# Side-chain swaps in a minibinder against a TNT domain-containing protein

The target is a TNT domain-containing protein from Schaalia hyovaginalis.

Target sequence: MSDLLKTHEATRSKGEQMSHSTPNVGLIRWPGDDHDHLMGMLRRTIEEFSSLSDYVARYGPHVDRIGEPTGKYFCHLPANGNPCSFESRSLDPFSLHSSYYQYTIDSLPESVHIRTGITAPWHGFEGGARGVQFIWGNIPLTAIECIELGILAGKVRA

Starting binder: ELPELRHLKELVANPGVTREEFVQGISAYRREILRDVRQILAVDDSGAAKAAVRRRLARLKREFKEIVRKFRKIDPSYRIELN

In silico complex, binder last:
């Protein structure tokens, strides 16, 4: 194992859900180094949902985001309301203490699907959050776009 | 100045730097930013300390963007997406 990403990835394994590996920031944009990790999520943990009712039945309707609504990376927010840790989200360190938002998924237009998977560990971070994105065709939507399209309803939190 | 930031500056001053070397430098820098910020807030978590940390992170982000810009002159295909 030549670096911390590979070491952390190699030590993770669970039955249906994969252990955590590559963060969603730096590595998903380097073709050839990380072609098996989509959007900073472990490829083998990725699930795609075209049906909102199927997604909600499995995960519930709540997601959150650390970062301005101009971004496109969300995490699953469990029914108990406890957000996952910053480290588990595998975000760049400049996002620490960024604004925090919680959203409810209100609808899912025919052309939009939900992509979810486990965030990869990267740079000494554990990863392990359940990441969420809203995909229109092949284009991940920002929180602002999701609100404008009626997909998300949410509140700004400090 | 964080040693990891200085190291990144040295890396991009060398046109022979590889993508792997650069990515490893970014990895070290990222880890040390979080350690540094958390160490500061462990001593003083007041609103003023948090505001100072946010200003510090904004400065570090600007320096990081400049380093990435310099590396892209060496490796134009390099892309990184921030949150």
């Amino acid at each position: 194992m030549s670096d911390l990403l590979k070491t952390h990835e190699a030590t993770r394994s669970k039955g249906e859900q994969m252990s955590h590996s590559t963060p969603n920031v730096g590595l998903i944009r380097w073709p050839g180094d990380d072609h098996d990790h989509l959007m900073g999520m472990l490829r083998r943990t990725i699930e795609e949902f075209s049906s909102l009712s199927d997604y909600v039945a499995r995960y519930g309707p709540h997601v959150d985001r650390i970062g301005e609504p101009t971004g496109k990376y969300f995490c699953h927010l469990p029914a108990n309301g406890n957000p996952c840790s910053f480290e588990s989200r595998s975000l760049d360190p400049f996002s620490l203490h960024s604004s925090y938002y919680q959203y409810t998924i209100d609808s899912l237009p025919e052309s939009v699907h939900i992509r979810t998977g486990i965030t990869a560990p990267w740079h000494g971070f554990e990863g392990g959050a359940r990441g969420v994105q809203f995909i229109w065709g092949n284009i991940p939507l920002t929180a602002i776009e999701c609100i404008e399209l009626g997909i998300l309803a949410g509140k700004v939190r400090a | 100045e964080l040693p990891e930031l200085r190291h990144l500056k040295e890396l991009v001053a060398n046109p022979g730097v590889t993508r792997e070397e650069f990515v490893q430098g970014i990895s070290a820098y990222r880890r040390e930013i979080l350690r540094d910020v958390r160490q500061i807030l462990a001593v003083d978590d007041s609103g003023a300390a948090k505001a100072a940390v946010r200003r510090r992170l904004a400065r570090l982000k600007r320096e990081f963007k400049e380093i990435v810009r310099k590396f892209r002159k060496i490796d134009p295909s390099y892309r990184i997406e921030l949150n």

All structures and effects on binding here are computed from a predicted interface, not measured.

## R19S + L57F + L60R

How does the starting binder, the first template, respond to R19S + L57F + L60R?

Result: Predicted affinity is much lower. In helix 3 of the template, L57 rests against target L96 and L60 grazes target F94, while R19 has no lasting contact. The variant cannot be placed reliably. Extra bulk and charge may suit this hydrophobic patch poorly.

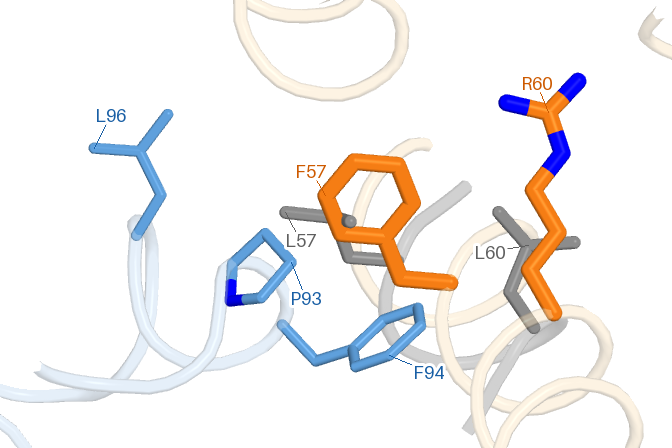
L57F + L60R near target P93, F94 and L96, with old side chains gray, new ones orange and target residues blue. Dashes in these pictures mark polar contacts in a single prediction; the description keeps to bonds found in a majority of the models.

## L57Q + L60A + Y78M

What follows from L57Q + L60A + Y78M?

Result: The predicted effect is strongly negative, and the binding position becomes uncertain. Loop residue Y78 has no regular target partner, so a polar glutamine by target L96 and a small alanine by target F94 are likelier causes.

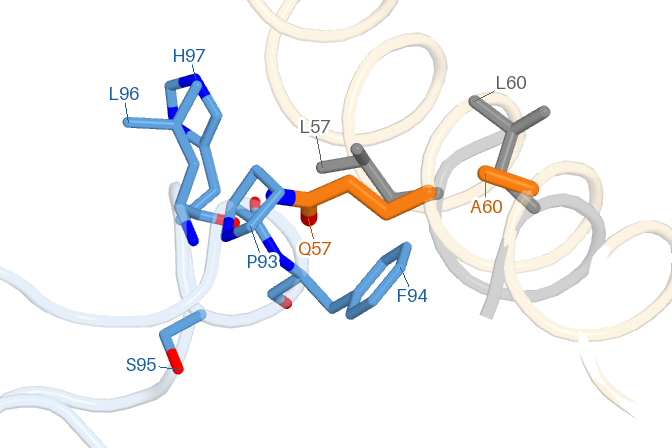
L57Q + L60A, overlaid on the template's pose, near target F94 and L96.

## R19I + E81P + L82A

How does a variant with R19I + E81P + L82A compare?

Result: It is expected to reduce affinity, and its placement is doubtful. In the binder's tail, E81 forms a salt bridge with target K72 and a hydrogen bond with Y73, while L82 lies against target D92. Proline can supply neither side-chain bond, and alanine has little reach.

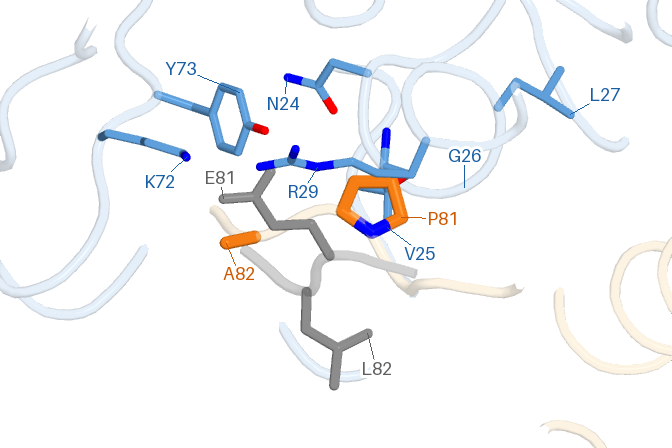
E81P + L82A, overlaid on the template's pose, near target K72 and Y73.

## K61D + L82G + N83S

What do K61D + L82G + N83S do?

Result: These swaps are predicted to diminish binding sharply, leaving no dependable arrangement. The template's K61 leans on target F94. Its terminal N83 hydrogen-bonds to target R65, S95 and the I66 backbone, and through its own backbone to R65 and D92. Serine may be too short for this network, and glycine may loosen the tail.

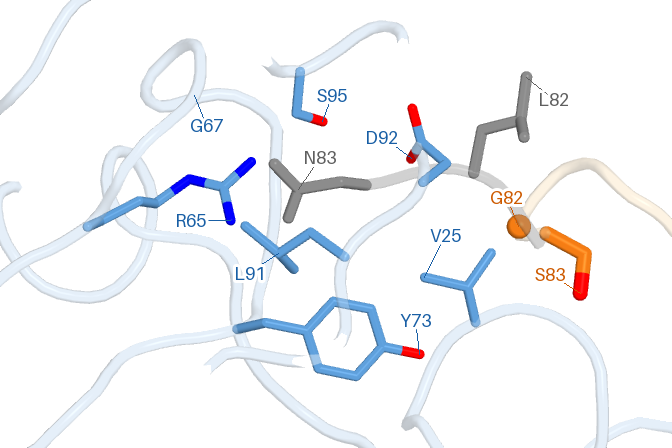
L82G + N83S, overlaid on the template's pose, near target R65, D92 and S95.

## R54Q + N83L

Is R54Q + N83L a gain or a loss?

Result: Predicted affinity falls steeply, and the docking is unresolved. Binder R54 only brushes target H97, which makes N83L the stronger suspect: leucine resembles asparagine in size, but its side chain cannot hydrogen-bond.

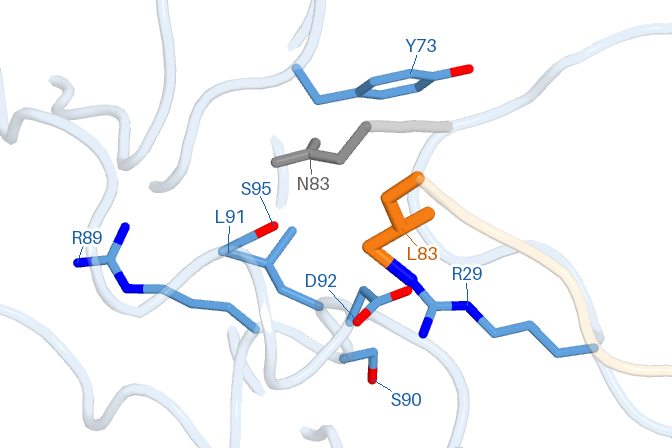
N83L with target L91, D92 and S95.

## L41I + K61L + R79I

What happens with L41I + K61L + R79I?

Result: The variant is predicted to weaken binding greatly and has no trustworthy placement. Binder L41 meets target H97, K61 meets target F94, and R79 has no stable partner. Leucine seems a reasonable neighbor for an aromatic ring, so the contacts do not explain this outcome.

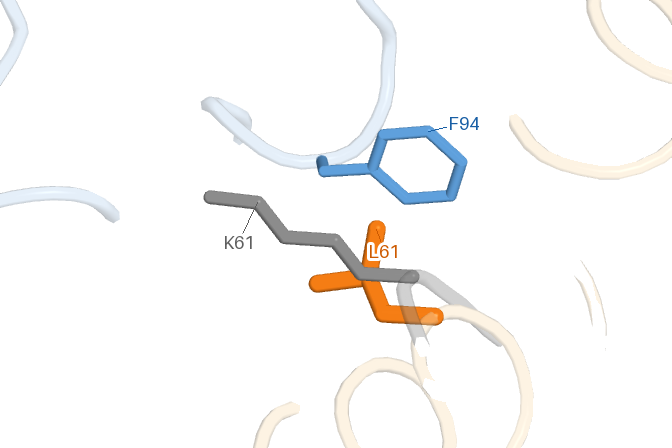
K61L, overlaid on the template's pose, beside target F94.

## R30E + Y78V + N83R

How does R30E + Y78V + N83R fare?

Result: A large negative effect is predicted, with the binder's position unclear. R30, in helix 2, lies against target P93, W122, H123 and F125, rings that glutamate probably covers poorly. Arginine at 83 also brings a long, positive side chain to a site beside target R65.

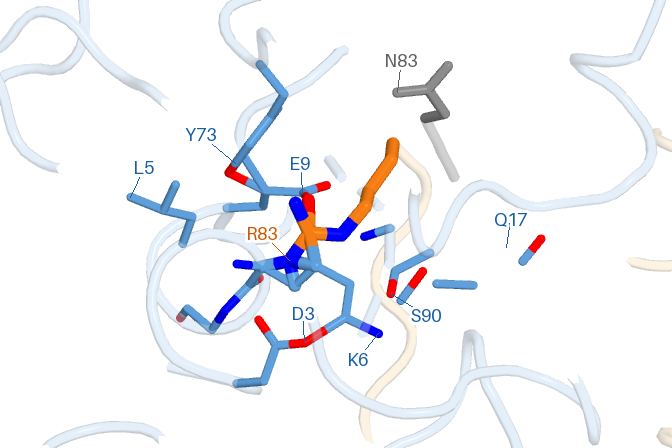
N83R with target residues including K6, Y73 and S90.

## Q24R + R30K + R38A

Where does Q24R + R30K + R38A leave affinity?

Result: Predicted affinity is lower, and the modelled complex is unreliable. Alanine cannot keep the salt bridge from binder R38 to target E87, and lysine lacks the flat end that R30 can present to the target's rings. Either could matter, whereas Q24 has no consistent contact to lose.

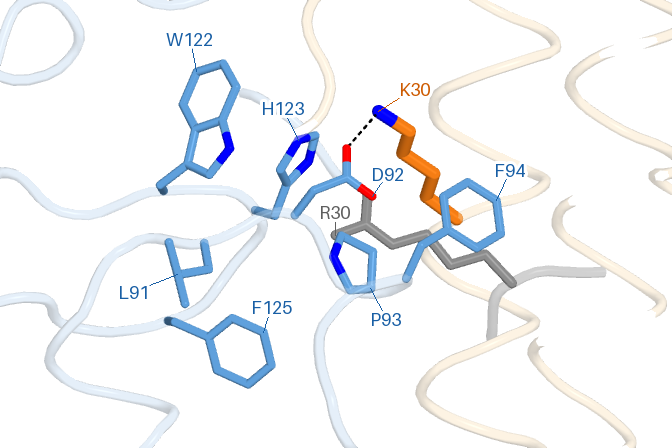
R30K with target P93, W122, H123 and F125.

## L57E + Y78I + E81Q

What is the effect of L57E + Y78I + E81Q?

Result: The swaps are expected to reduce affinity substantially, and no clear pose emerges. Glutamate would put a charge by hydrophobic target L96, while glutamine removes the charge that pairs with target K72. Their separate effects are unknown.

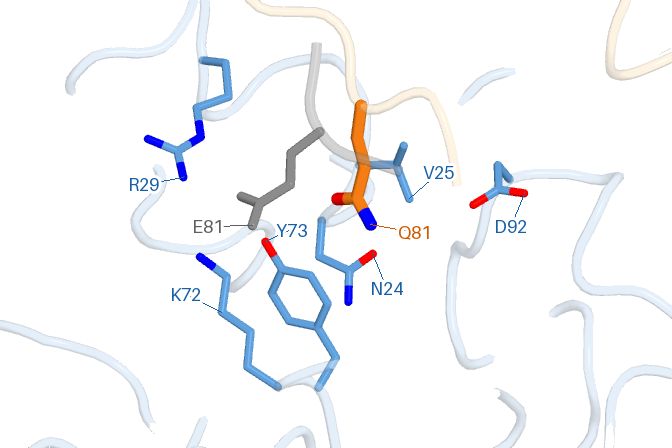
E81Q, overlaid on the template's pose, near target K72 and Y73.

## S27N + V53N + N83Y

Does S27N + V53N + N83Y help or hurt?

Result: It is predicted to diminish binding heavily, with the geometry left in doubt. Binder S27 and V53 only skim target H123 and H97, respectively. More plausibly, tyrosine is too large for the polar site that N83 fills.

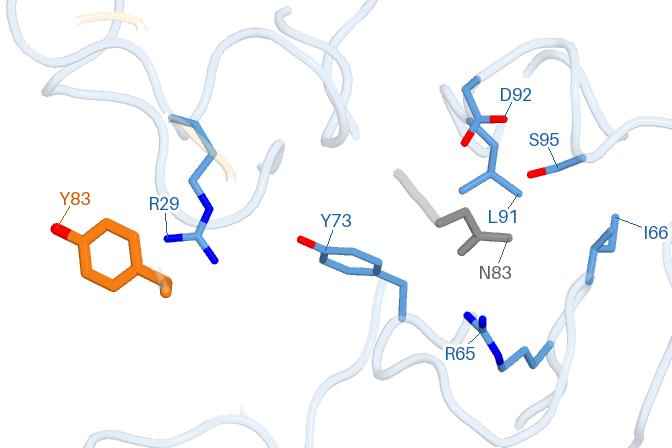
N83Y, overlaid on the template's pose, near target R65, I66 and S95.

## R79N + E81S

How does the tail respond to R79N + E81S?

Result: Predicted affinity is far lower, and the binder's location is unsettled. Since R79 has no persistent target contact, the likelier cause is the short, neutral serine, which cannot replace the salt bridge from E81 to target K72.

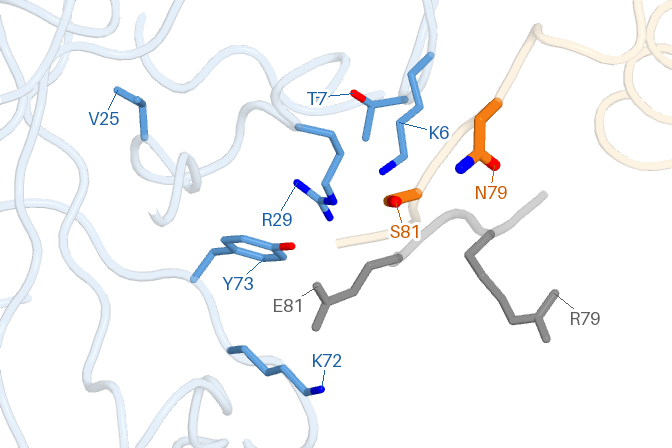
R79N + E81S with target K72 and Y73.

## R30K + R31F + I33S

What comes of R30K + R31F + I33S in helix 2?

Result: The predicted effect is negative, and the fit is uncertain. Binder I33 covers target P93 and F94, a nonpolar surface that probably suits serine poorly. R30K may contribute, as it appears in another variant with lower predicted affinity. R31 has no firm target contact.

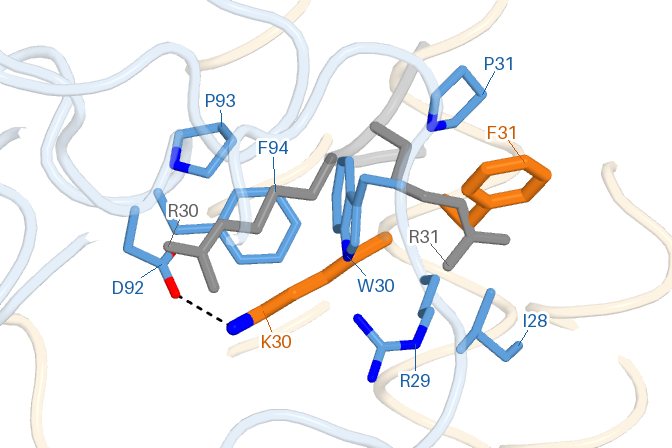
R30K + R31F with target W30, P93 and F94.

## V37I + K61D

How does V37I + K61D compare with the template?

Result: The pair is predicted to weaken binding severely and gives no convincing pose. Isoleucine might crowd target L96, which binder V37 touches. Aspartate lacks the long carbon chain that K61 offers target F94, although lost hydrophobic contact alone would not explain the K61L variant.

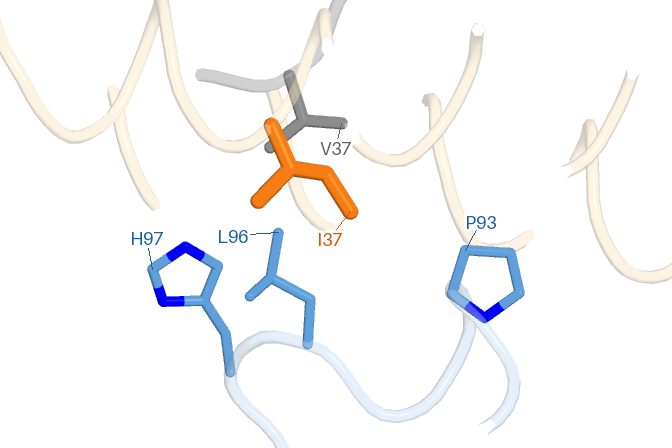
V37I, overlaid on the template's pose, near target P93, L96 and H97.

## Y29F + I33V

What do Y29F + I33V do?

Result: They are predicted to boost binding, and this variant becomes the template. Binder F29 meets target F94, as tyrosine does. V33 keeps target P93 but gives up F94, and as the pose shifts, binder L57 moves from target L96 to F94. The smaller, nonpolar pair may let the helices settle better, though neither swap is tested alone.

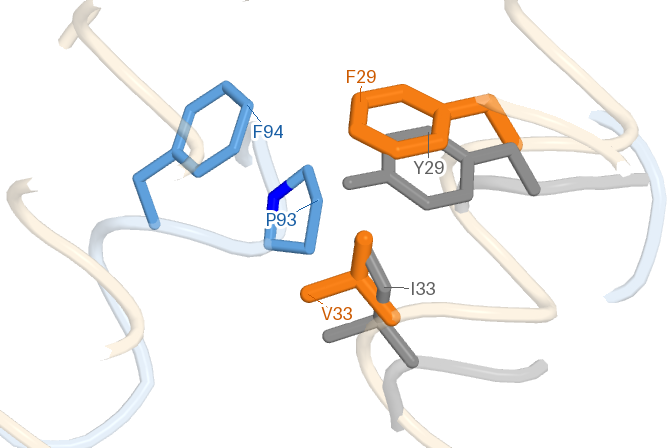
Y29F + I33V with target P93 and F94.

## F29Y + L57S + R79Q

What follows when this template takes F29Y + L57S + R79Q?

Result: Predicted affinity is much lower, with no secure placement. Tyrosine at 29 is compatible with the starting pose, and R79 only grazes target D34. Suspicion therefore falls on the small, polar serine replacing L57 beside target F94.

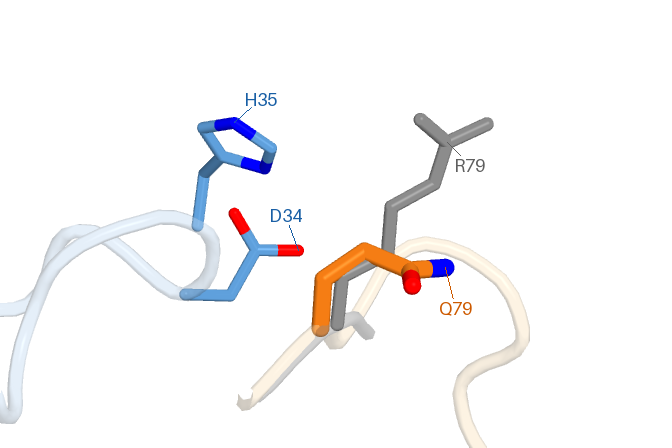
R79Q, overlaid on the template's pose, near target D34 and H35.

## E20R + Q24A + R30F

How does E20R + Q24A + R30F change things?

Result: The variant is expected to enhance affinity greatly and becomes the template. Binder positions 20 and 24 make no lasting target contact before or after. R30 touches target P93, W122 and F125 and hydrogen-bonds to the L91 backbone. F30 gives up that bond but keeps those neighbors and adds target D92, F94 and H123.

The pose shifts too: binder S27 gains a hydrogen bond to H123 and L82 reaches F94, while L34 leaves P93 and N83 loses its backbone bond to R65. An aromatic ring nestled among the target's rings is a plausible explanation, but R30F is not isolated from the other swaps.

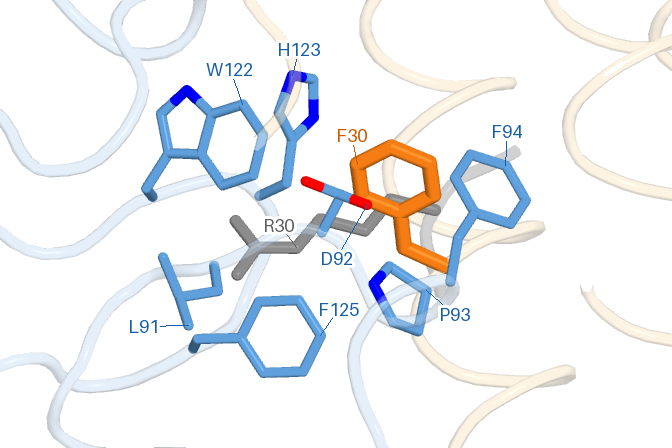
R30F with target P93, F94, W122, H123 and F125.

## R19Q + R79Y + L82A

What is the outcome of R19Q + R79Y + L82A?

Result: The predicted effect is strongly negative. A82 loses the contacts of L82 with target D92 and F94 and only brushes Y73. Q19 trades the contact of R19 with target W30 for a hydrogen bond to the target's R29 backbone, and position 79 stays unengaged.

In the shifted pose, binder N83 regains its backbone bond to R65 but loses the one to D92, and the bond from S27 to H123 disappears. Leucine may be needed to seat the tail.

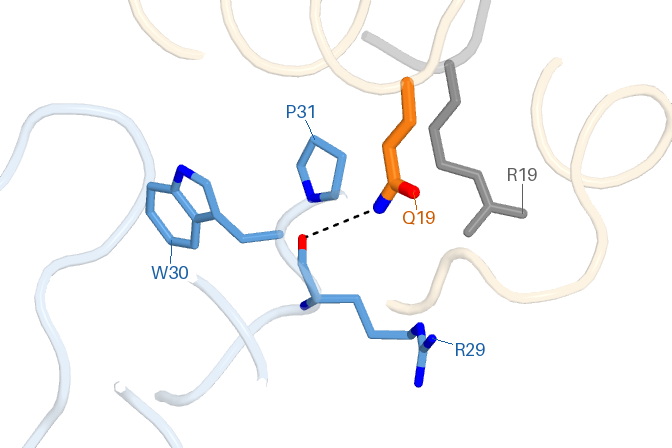
R19Q with target R29, W30 and P31.

## V23K + F29Y

What happens with V23K + F29Y?

Result: Predicted affinity is about the same, so the template is kept. Where V23 skims target H123, K23 rests on it and forms a salt bridge with target D36. Y29 still meets target F94. Binder V33 gains contact with F94, and Y78 and I80 with D36, but L82 loses F94. The gains and losses may cancel, so a new salt bridge need not raise predicted affinity.

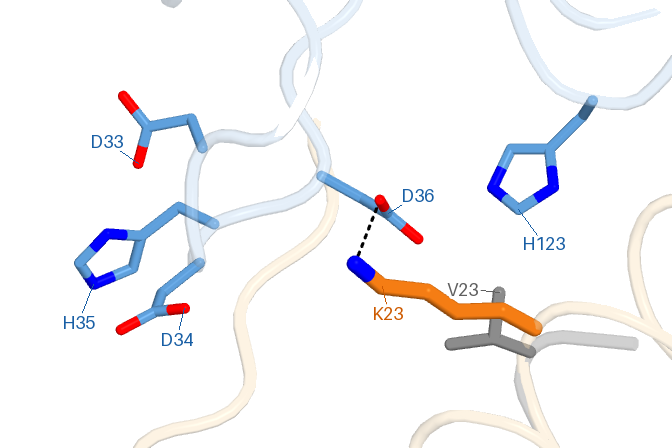
V23K with target D36 and H123.

## The resulting design

The best design carries E20R + Q24A + Y29F + R30F + I33V. Its predicted affinity is far higher than that of the starting binder, and its interface is modelled with confidence.

Final sequence: ELPELRHLKELVANPGVTRREFVAGISAFFREVLRDVRQILAVDDSGAAKAAVRRRLARLKREFKEIVRKFRKIDPSYRIELN

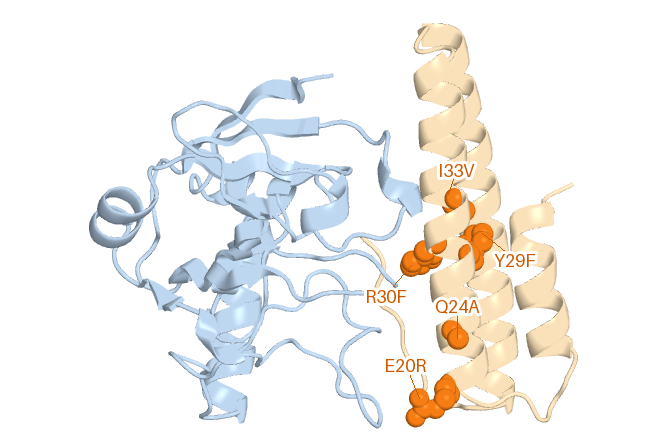
The final complex, with the target pale blue, the binder pale orange and the side chains that differ from the start as orange spheres.

## What this target wants

The predictions favor a largely nonpolar face around target P93, F94 and L96. Binder F30 fits among P93, F94, W122, H123 and F125, supported by phenylalanine or tyrosine at 29, valine at 33 and 37, and leucine at 34, 57 and 60. Binder K61 and F64 also flank F94.

Around this face, the favored design has specific polar partners: binder S27 for target H123, R38 for E87, and E81 for K72 and Y73. L82 rests on target D92 and F94, and N83 hydrogen-bonds to target R65, I66, D92 and S95.

The predictions disfavor variants that replace L57, K61, E81, L82 or N83, put lysine or glutamate at 30, or put serine at 33. Because every variant combines swaps, these preferences are inferences rather than rules for single positions.